Mutating a minibinder against a Sphingobacterium lipocalin-like protein

The target was a lipocalin-like domain-containing protein from Sphingobacterium.

Target sequence: MIKKMMYAIVLFSLLTNCAKDKGTPIYDDPKDFQKILSTYIWQPIHVNEGSENQLVNYKPDDCEMDNSYLFLFQDESNEMWLDKGAKSCTAQEGMFELGIFKGKNTNGFTFNKEKATIKFSDSDPYSSYLVAFEGNRLIITSQNNNPTANYIPIKFYFKGVKK

Starting minibinder: MVKMSEEGKKEFGRLIDKIIEEVKEKGEVSDELIEEISDFLDKQPFPALLTMQFNMVAKEAGNFEKFYKKLEKEREKRAKQ

The two are predicted to dock like this:
Amino acid sequence: MIKKMMYAIVLFSLLTNCAKDKGTPIYDDPKDFQKILSTYIWQPIHVNEGSENQLVNYKPDDCEMDNSYLFLFQDESNEMWLDKGAKSCTAQEGMFELGIFKGKNTNGFTFNKEKATIKFSDSDPYSSYLVAFEGNRLIITSQNNNPTANYIPIKFYFKGVKK
Amino acid sequence: MVKMSEEGKKEFGRLIDKIIEEVKEKGEVSDELIEEISDFLDKQPFPALLTMQFNMVAKEAGNFEKFYKKLEKEREKRAKQ
């Protein structure tokens, strides 16, 4: 049912013939996601984790809220860049920053166009991230490729800002 | 929405430092530290996000696999209680 609604939303958007790149695409086709990711500056909104009945929403620290994330797709290596803005997080802050950037401003990644997944170069061997969009929001959902039981996905929400 | 308290942030930082120290000195994280981390996670409203951070710290320190398995086993044990 939810998938049919998502397809209907995507189909409706195509029927409206929205040609402008300003729109917020609602696509399930991963081959377009690379262009969408690279078009916008992404700014954090919030994070959630848990099941729908017990969902917890974490608000990032103020030092993370002025961060900007950029995806650069290049022939030999892709990079995600972090622009920390005016306020920088301490080591005990910045839940978005600690695991992915480790105090760096860039992290390499590979992108699987078929599955719409990101694998960061320095991530643990089991982690990958699913890319999805809802309106003008980017949703990056953590995945774990190890078949152990108790994995709880974490969803990172970003808003897109045109340069 | 929820945020981690200042006391929680200090404990998080202390546990991160201990992971790095134990991996550097012993090559692995002790069962005692795994229990301290699990005690901390039990008090937090977003333990999955924090677990992801601890796993990445262990990877950066050089012992992801043992840390991951020890923590997962402890978390599973506590969930059965």

All structures and binding effects described here were computed rather than measured, so however plausible they look, they remain predictions.

1. P47R/L49F changed two residues in helix 3 of the starting design, which served as the first reference. Binder P47 had only grazed target E49, while L49 had nestled against target V47, Y58, M95, I154 and F156. I'd call P47R/L49F a loser for predicted binding, by a wide margin. R47 added a backbone hydrogen bond to target E49, and F49 kept the leucine's partners while reaching target F96, but binder F12 and A48 lost some packing. The larger ring may have crowded this hydrophobic patch, though the arginine could also have been responsible.

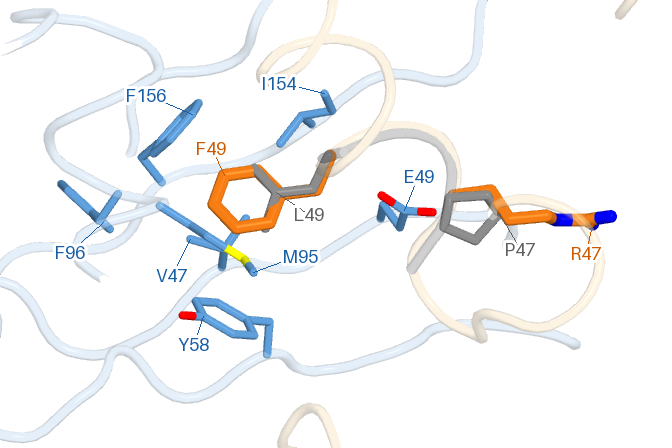
P47R/L49F beside target V47, E49, Y58, M95 and F96, with old side chains in gray, new ones in orange and target residues in blue. The close-ups each come from a single predicted structure, whose polar contacts are dashed; some don't hold up in repeat predictions, and the text doesn't count them.

2. K9Q/G13Q/A48I/F64R spanned three helices. Binder K9 had formed a salt bridge with target D61, G13 had brushed target Q92, A48 had rested on target E49, I152 and I154, and F64 had covered target D124, P125 and Y126. Bottom line on this variant: far poorer predicted binding. It could not be placed reliably on the target, so its contacts were unknown. Losing the charge pair, enlarging the alanine and charging a hydrophobic position were all possible causes.

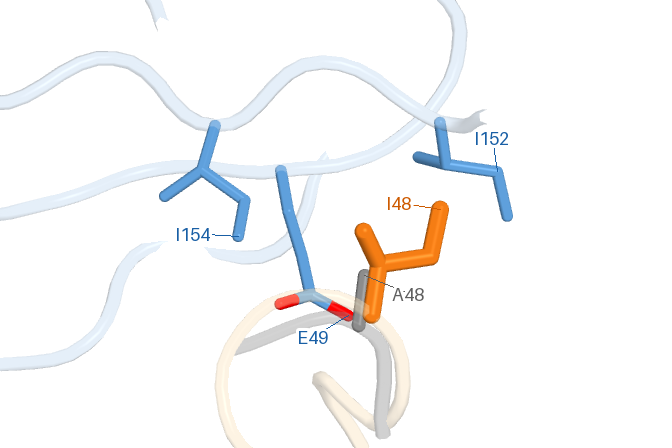
A48I near target E49, I152 and I154, with the variant overlaid on the earlier design's pose.

3. M1Q/E60Y replaced the N-terminal methionine, which had lain against target H46, N57 and K59, and a helix 3 glutamate that had touched target K102. Against the target, the modelled variant performed about on par with the reference and was not kept. Q1 hydrogen-bonded to target N57 and Y60 leaned on target F101, while binder F12, F46 and M56 gave up some packing. The gains and losses may have cancelled out.

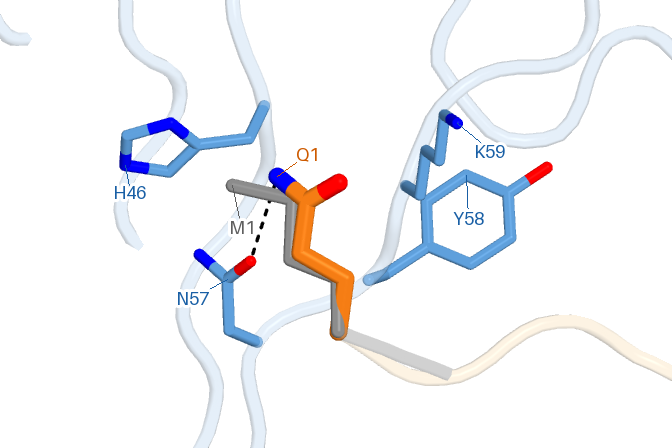
M1Q with target H46, N57, Y58 and K59.

4. I16H/Q53M/K59H/E72Q involved helices 1, 3 and 4. Binder I16 had lacked a steady partner, and E72 had skimmed target T148 and N150. Binder Q53 had touched target M95 and hydrogen-bonded to its backbone, while binder K59 had lain along target D122, S123 and D124, bonding to the D122 backbone. The variant was predicted to gain affinity and became the reference. M53 kept the packing on target M95 without the hydrogen bond, H59 bonded to the backbone of target S123, and Q72 met target A149. H16 still made no lasting contact. Methionine plausibly suited its greasy neighbour, and removing a lysine beside acidic residues was tolerated, but no single mutation could be credited.

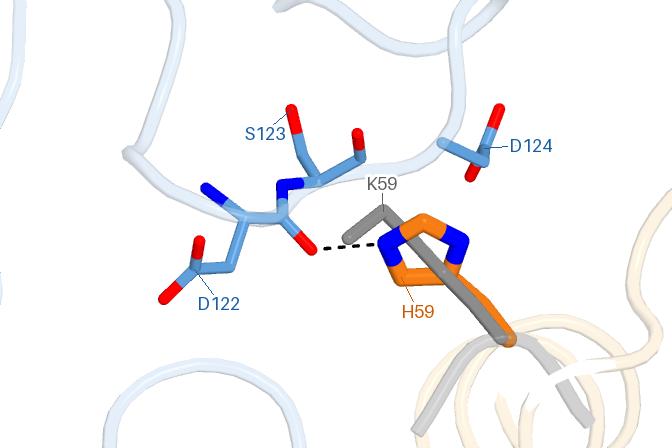
K59H alongside target D122, S123 and D124.

5. P45E/F46G altered the loop before helix 3, where P45 had lightly touched target E49 and V56, and F46 had rested on target E49, V56 and Y58. The computed affinity of this variant, set against the reference, came out ahead, so both mutations were carried forward. The G46 backbone hydrogen-bonded to target Y58, and binder H16 now engaged target A91 and Q92, although binder L49 left target I154. Removing the ring may have let the loop approach more closely and helix 1 settle, but the glutamate's share was not isolated.

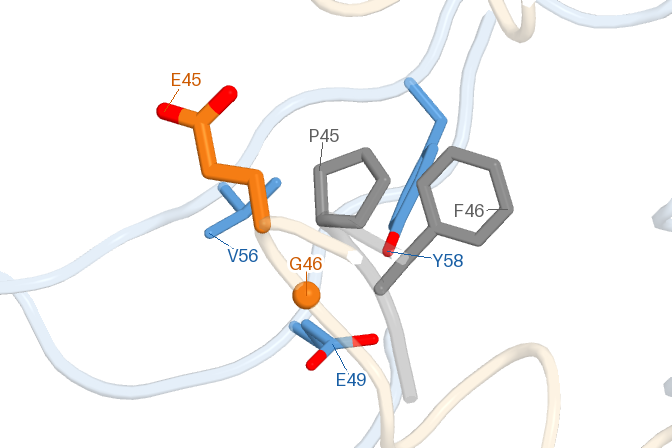
P45E/F46G next to target E49, V56 and Y58.

6. M56L/E60Y changed neighbouring turns of helix 3. M56 had made only glancing contact with target L98, G99, I100 and K102, and E60 had leaned on target K102. I'd call M56L/E60Y a heavy loser for predicted binding. No dependable bound arrangement emerged. Since E60Y had been tolerated alongside M1Q, I suspected the branched leucine fitted less well than a flexible methionine, although that earlier variant had a different background.

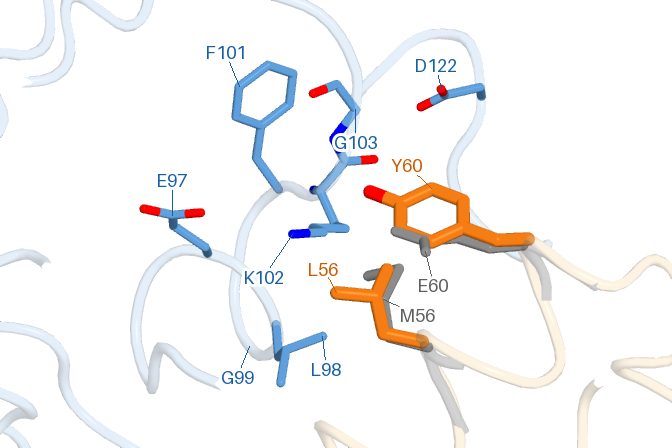
M56L/E60Y superimposed on the earlier design's pose, near target L98, G99, F101 and K102.

7. L49F/F64I swapped hydrophobic residues in helices 3 and 4. L49 had contacted target V47, Y58 and M95, and F64 had sat on target D124, P125 and Y126. Against the target, the modelled variant performed far worse than the reference. F49 additionally reached target I154 and F156, but binder A48 lost its packing on target E49 and I154, and I64 fell short of target Y126. As in variant 1, the ring may have gained contacts by displacing its neighbour.

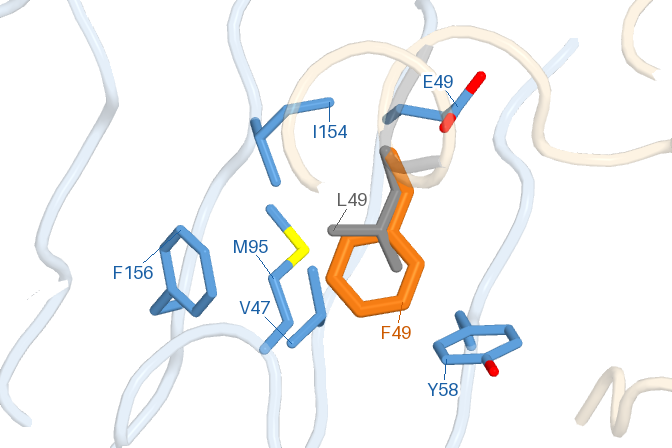
L49F among target V47, Y58, M95, I154 and F156.

8. L49K/E60P replaced the same leucine, which had faced target V47, Y58 and M95, and the glutamate beside target K102. Both were in helix 3. The variant was predicted to lose a great deal of affinity. Its position on the target was too uncertain to read contacts from. On general grounds, lysine would be costly to bury in a hydrophobic patch, and proline could disrupt the helix by removing a backbone hydrogen bond donor.

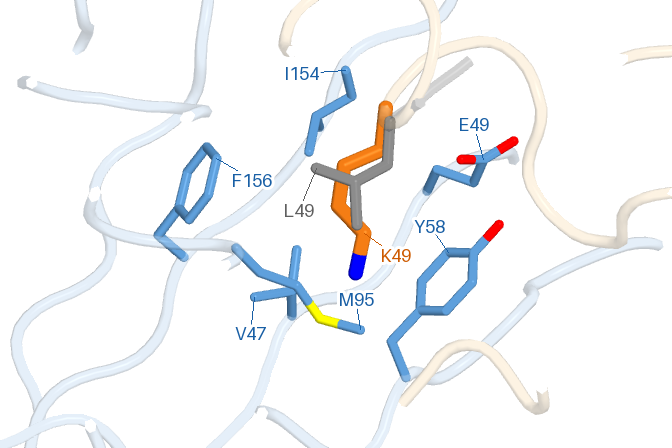
L49K laid over the earlier design's pose, with target V47, E49, Y58 and M95.

9. F12L/G46A/Y68R/E76D touched helix 1, the loop and helix 4. F12 had packed against target Q92 and L98, and the G46 backbone had bonded to target Y58. Y68 had contacted target Y126 and hydrogen-bonded to target N144, while E76 had scarcely reached target T148. The variant's expected affinity came out far behind that of the reference. With no trustworthy complex, contacts could not explain the drop. Losing two aromatic rings or restricting the glycine's backbone might each have contributed.

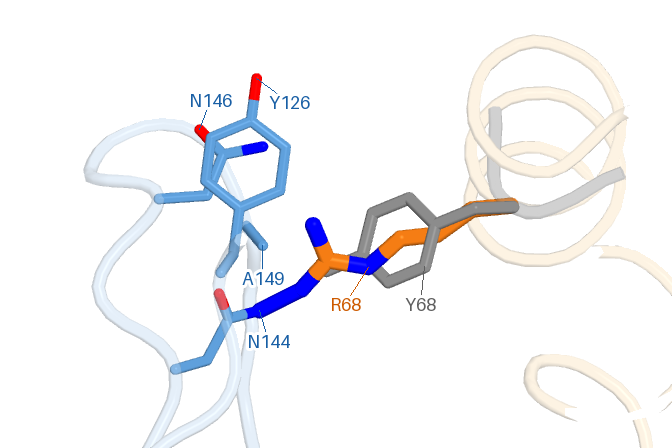
Y68R with target Y126, N144, N146 and A149.

10. E45P/F64L restored the original loop proline and changed helix 4. E45 had just brushed target V56, and F64 had covered target D124, P125 and Y126. I'd call E45P/F64L a winner for predicted binding, and it became the reference. P45 packed against target V56, and L64 held target D124 and P125. Target Y126 now met binder M52 and M56 and hydrogen-bonded to binder N55, while binder H59 released target D122 and D124. Leucine may have freed the tyrosine for helix 3 while proline steadied the loop. Smaller size alone was no guarantee, since isoleucine had fared badly here when paired with L49F.

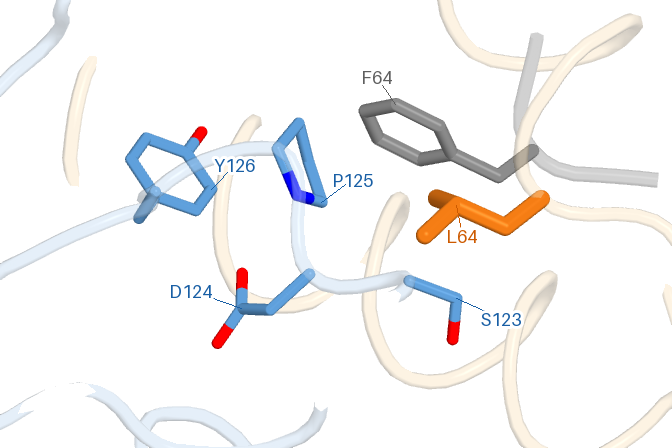
F64L beside target S123, D124, P125 and Y126.

11. K3Y/G46I changed two loop residues. K3 had held no steady contact, while G46 had bonded through its backbone to target Y58. Bottom line on K3Y/G46I: much poorer computed binding. Y3 lay against target Y58, D61 and M95 and hydrogen-bonded to D61, and I46 touched target E49 and Y58. However, the backbone bond at position 46 disappeared, as did the one between binder V2 and target N57. Extra side-chain packing apparently did not repay the loss of backbone pairing.

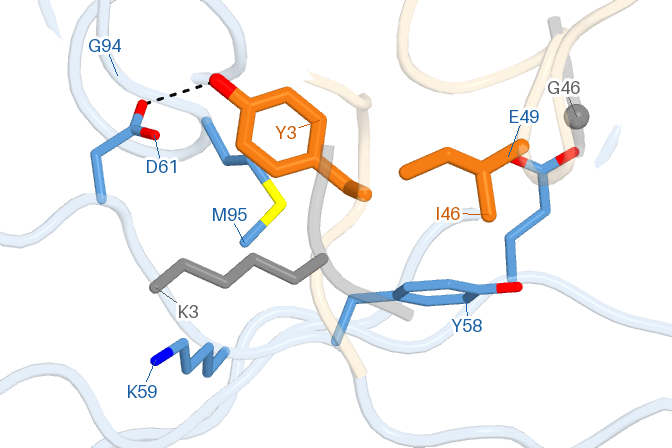
K3Y/G46I near target E49, Y58, D61 and M95.

12. D17S/L49F/Y68F/E76L involved helices 1, 3 and 4. D17 had hydrogen-bonded to target Q92, L49 had sat among target V47, Y58, M95 and F156, Y68 had rested on target P125, and E76 had grazed target T148. In the prediction, this variant performed much worse against the target than the reference. S17 and F68 kept their predecessors' partners, F49 added target I154, and L76 found no steady partner. Binder E60 gained a salt bridge to target K102, but binder F12 and M56 lost packing. The recurring phenylalanine at 49 was my main suspect.

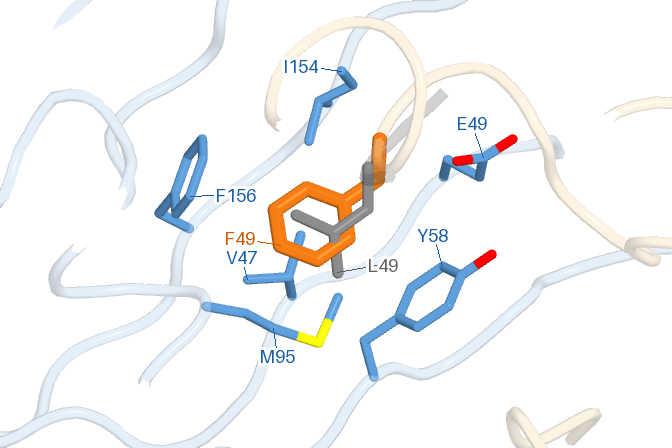
L49F facing target V47, E49, Y58, M95, I154 and F156.

13. L49F/E60R stayed within helix 3, where L49 had contacted target V47, Y58, M95 and F156, and E60 had only skimmed target K102. The variant was expected to lose affinity sharply. R60 lay against target K102 and F49 again reached target I154, which binder A48 no longer touched. Binder M1 and F12 also lost contacts. Arginine beside a lysine may have been unfavourable, but the shared pattern pointed toward excess bulk at 49, even though L49F was never tested alone.

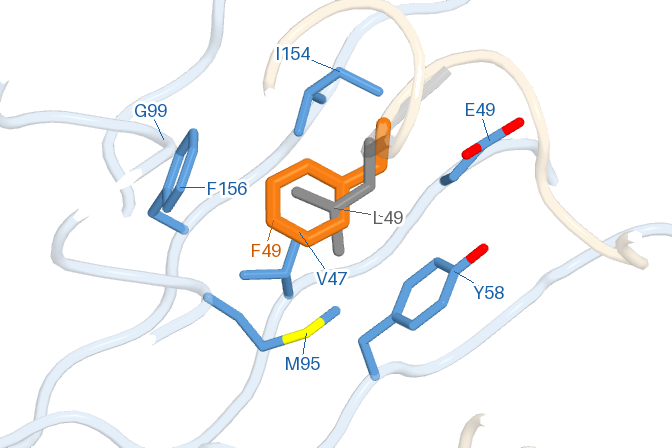
L49F with target V47, Y58, M95, G99, I154 and F156.

14. V2T/M52F changed the N-terminal segment and helix 3. V2 had paired backbone to backbone with target N57 and K59, and M52 had fitted among target G99, Y126, I154 and F156. Set against the reference, the modelled affinity came out far behind. T2 preserved the pairing and added target Y58. F52 exchanged target Y126 and I154 for I100 and Y129, and binder N55 and M56 also lost target Y126. The rigid ring may have broken up the cluster around that tyrosine.

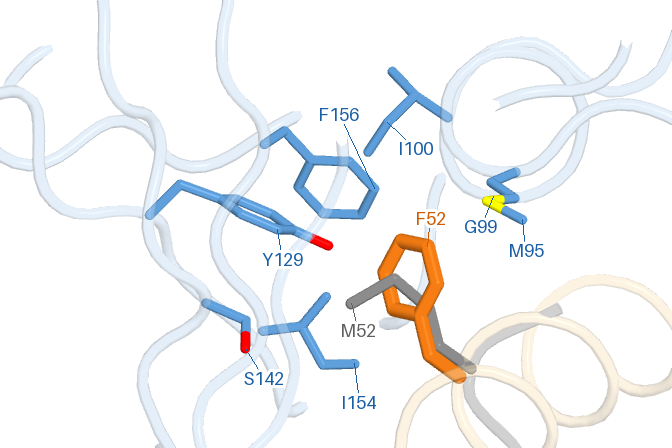
M52F among target G99, I100, Y129, I154 and F156.

15. V2T/F12I/P45N/Y68F was spread across the interface. V2 had paired with target N57 and K59, F12 had touched target Q92 and L98, P45 had met target V56, and Y68 had leaned on target P125. I'd call this combination a big loser for predicted binding. T2 kept only the bond to target N57, I12 had no stable contact, and N45 hardly reached target V56, while F68 stayed on target P125. Binder H16 also lost its hydrogen bond to target A91, suggesting that helix 1 had loosened along with the loops.

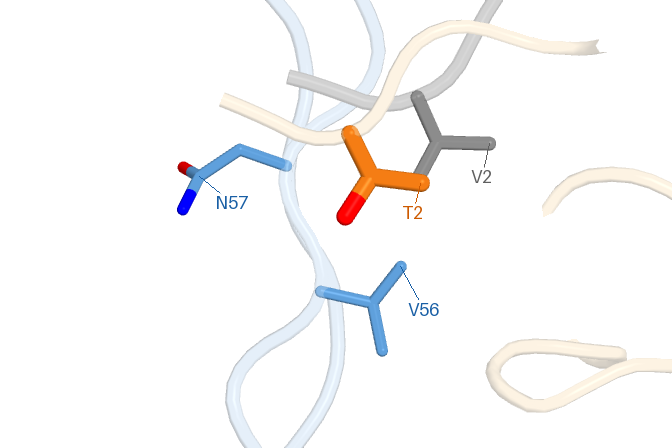
V2T beside target V56 and N57.

16. M1L/A48S/M56V/L64I replaced four nonpolar residues. M1 had lain over target H46, N57, Y58 and K59, and A48 against target E49, I152 and I154. M56 had reached target L98, K102, D124 and Y126, and L64 had touched target D124 and P125. Bottom line on this variant: far weaker predicted binding. L1 lost target H46, S48 lost target I152, and V56 retained only target K102. I64 kept the leucine's contacts, but binder M52 and N55 let go of target Y126. Valine was probably too short to support that cluster, though any of the four could have mattered.

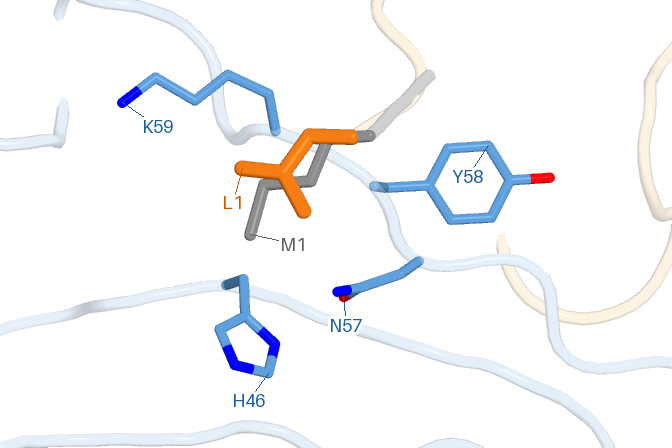
M1L against target H46, N57, Y58 and K59.

The best design overall was variant 10, which carried I16H/F46G/Q53M/K59H/F64L/E72Q and was predicted to bind far better than the starting design.

Final sequence: MVKMSEEGKKEFGRLHDKIIEEVKEKGEVSDELIEEISDFLDKQPGPALLTMMFNMVAHEAGNLEKFYKKLQKEREKRAKQ

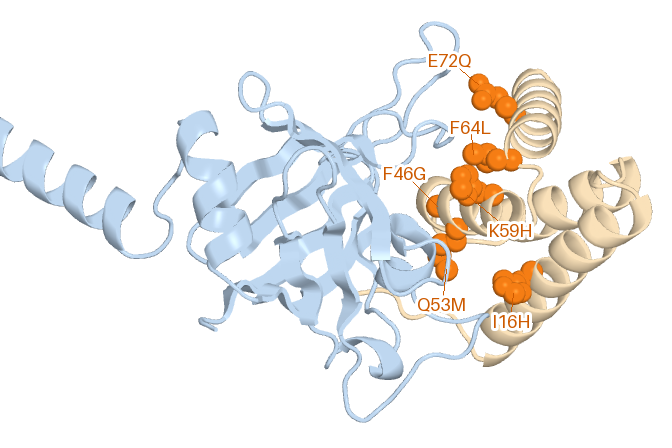
The whole final complex, with the target in pale blue, the binder in pale orange and side chains that differ from the start as orange spheres.

For this target, the predictions favored a helix 3 with modest or flexible nonpolar side chains. Binder A48 sat against target I152 and I154, L49 against target V47, Y58, M95 and F156, and M53 against target M95 and L98. Binder M52 and M56 gathered around target Y126 with a hydrogen bond from N55, while binder L64 and Y68 covered neighbouring target P125.

Around that core, they favored backbone hydrogen bonds from binder V2 to target N57 and K59, and from a glycine at binder position 46 to target Y58. Helix 1 supplied a positive K9 for target D61, an aromatic F12 for target Q92 and L98, and polar H16 and D17 for the target's A91 and Q92 loop.

The predictions disfavored variants with aromatic bulk at binder positions 49 or 52, charge at 49 or 64, a side chain at 46, branched residues at 56, proline at 60, or replacements for F12 and A48. Because every mutation came with others, these were inferences, the best supported being to avoid L49F. A larger side chain often touched more of the target while costing contacts elsewhere in the interface.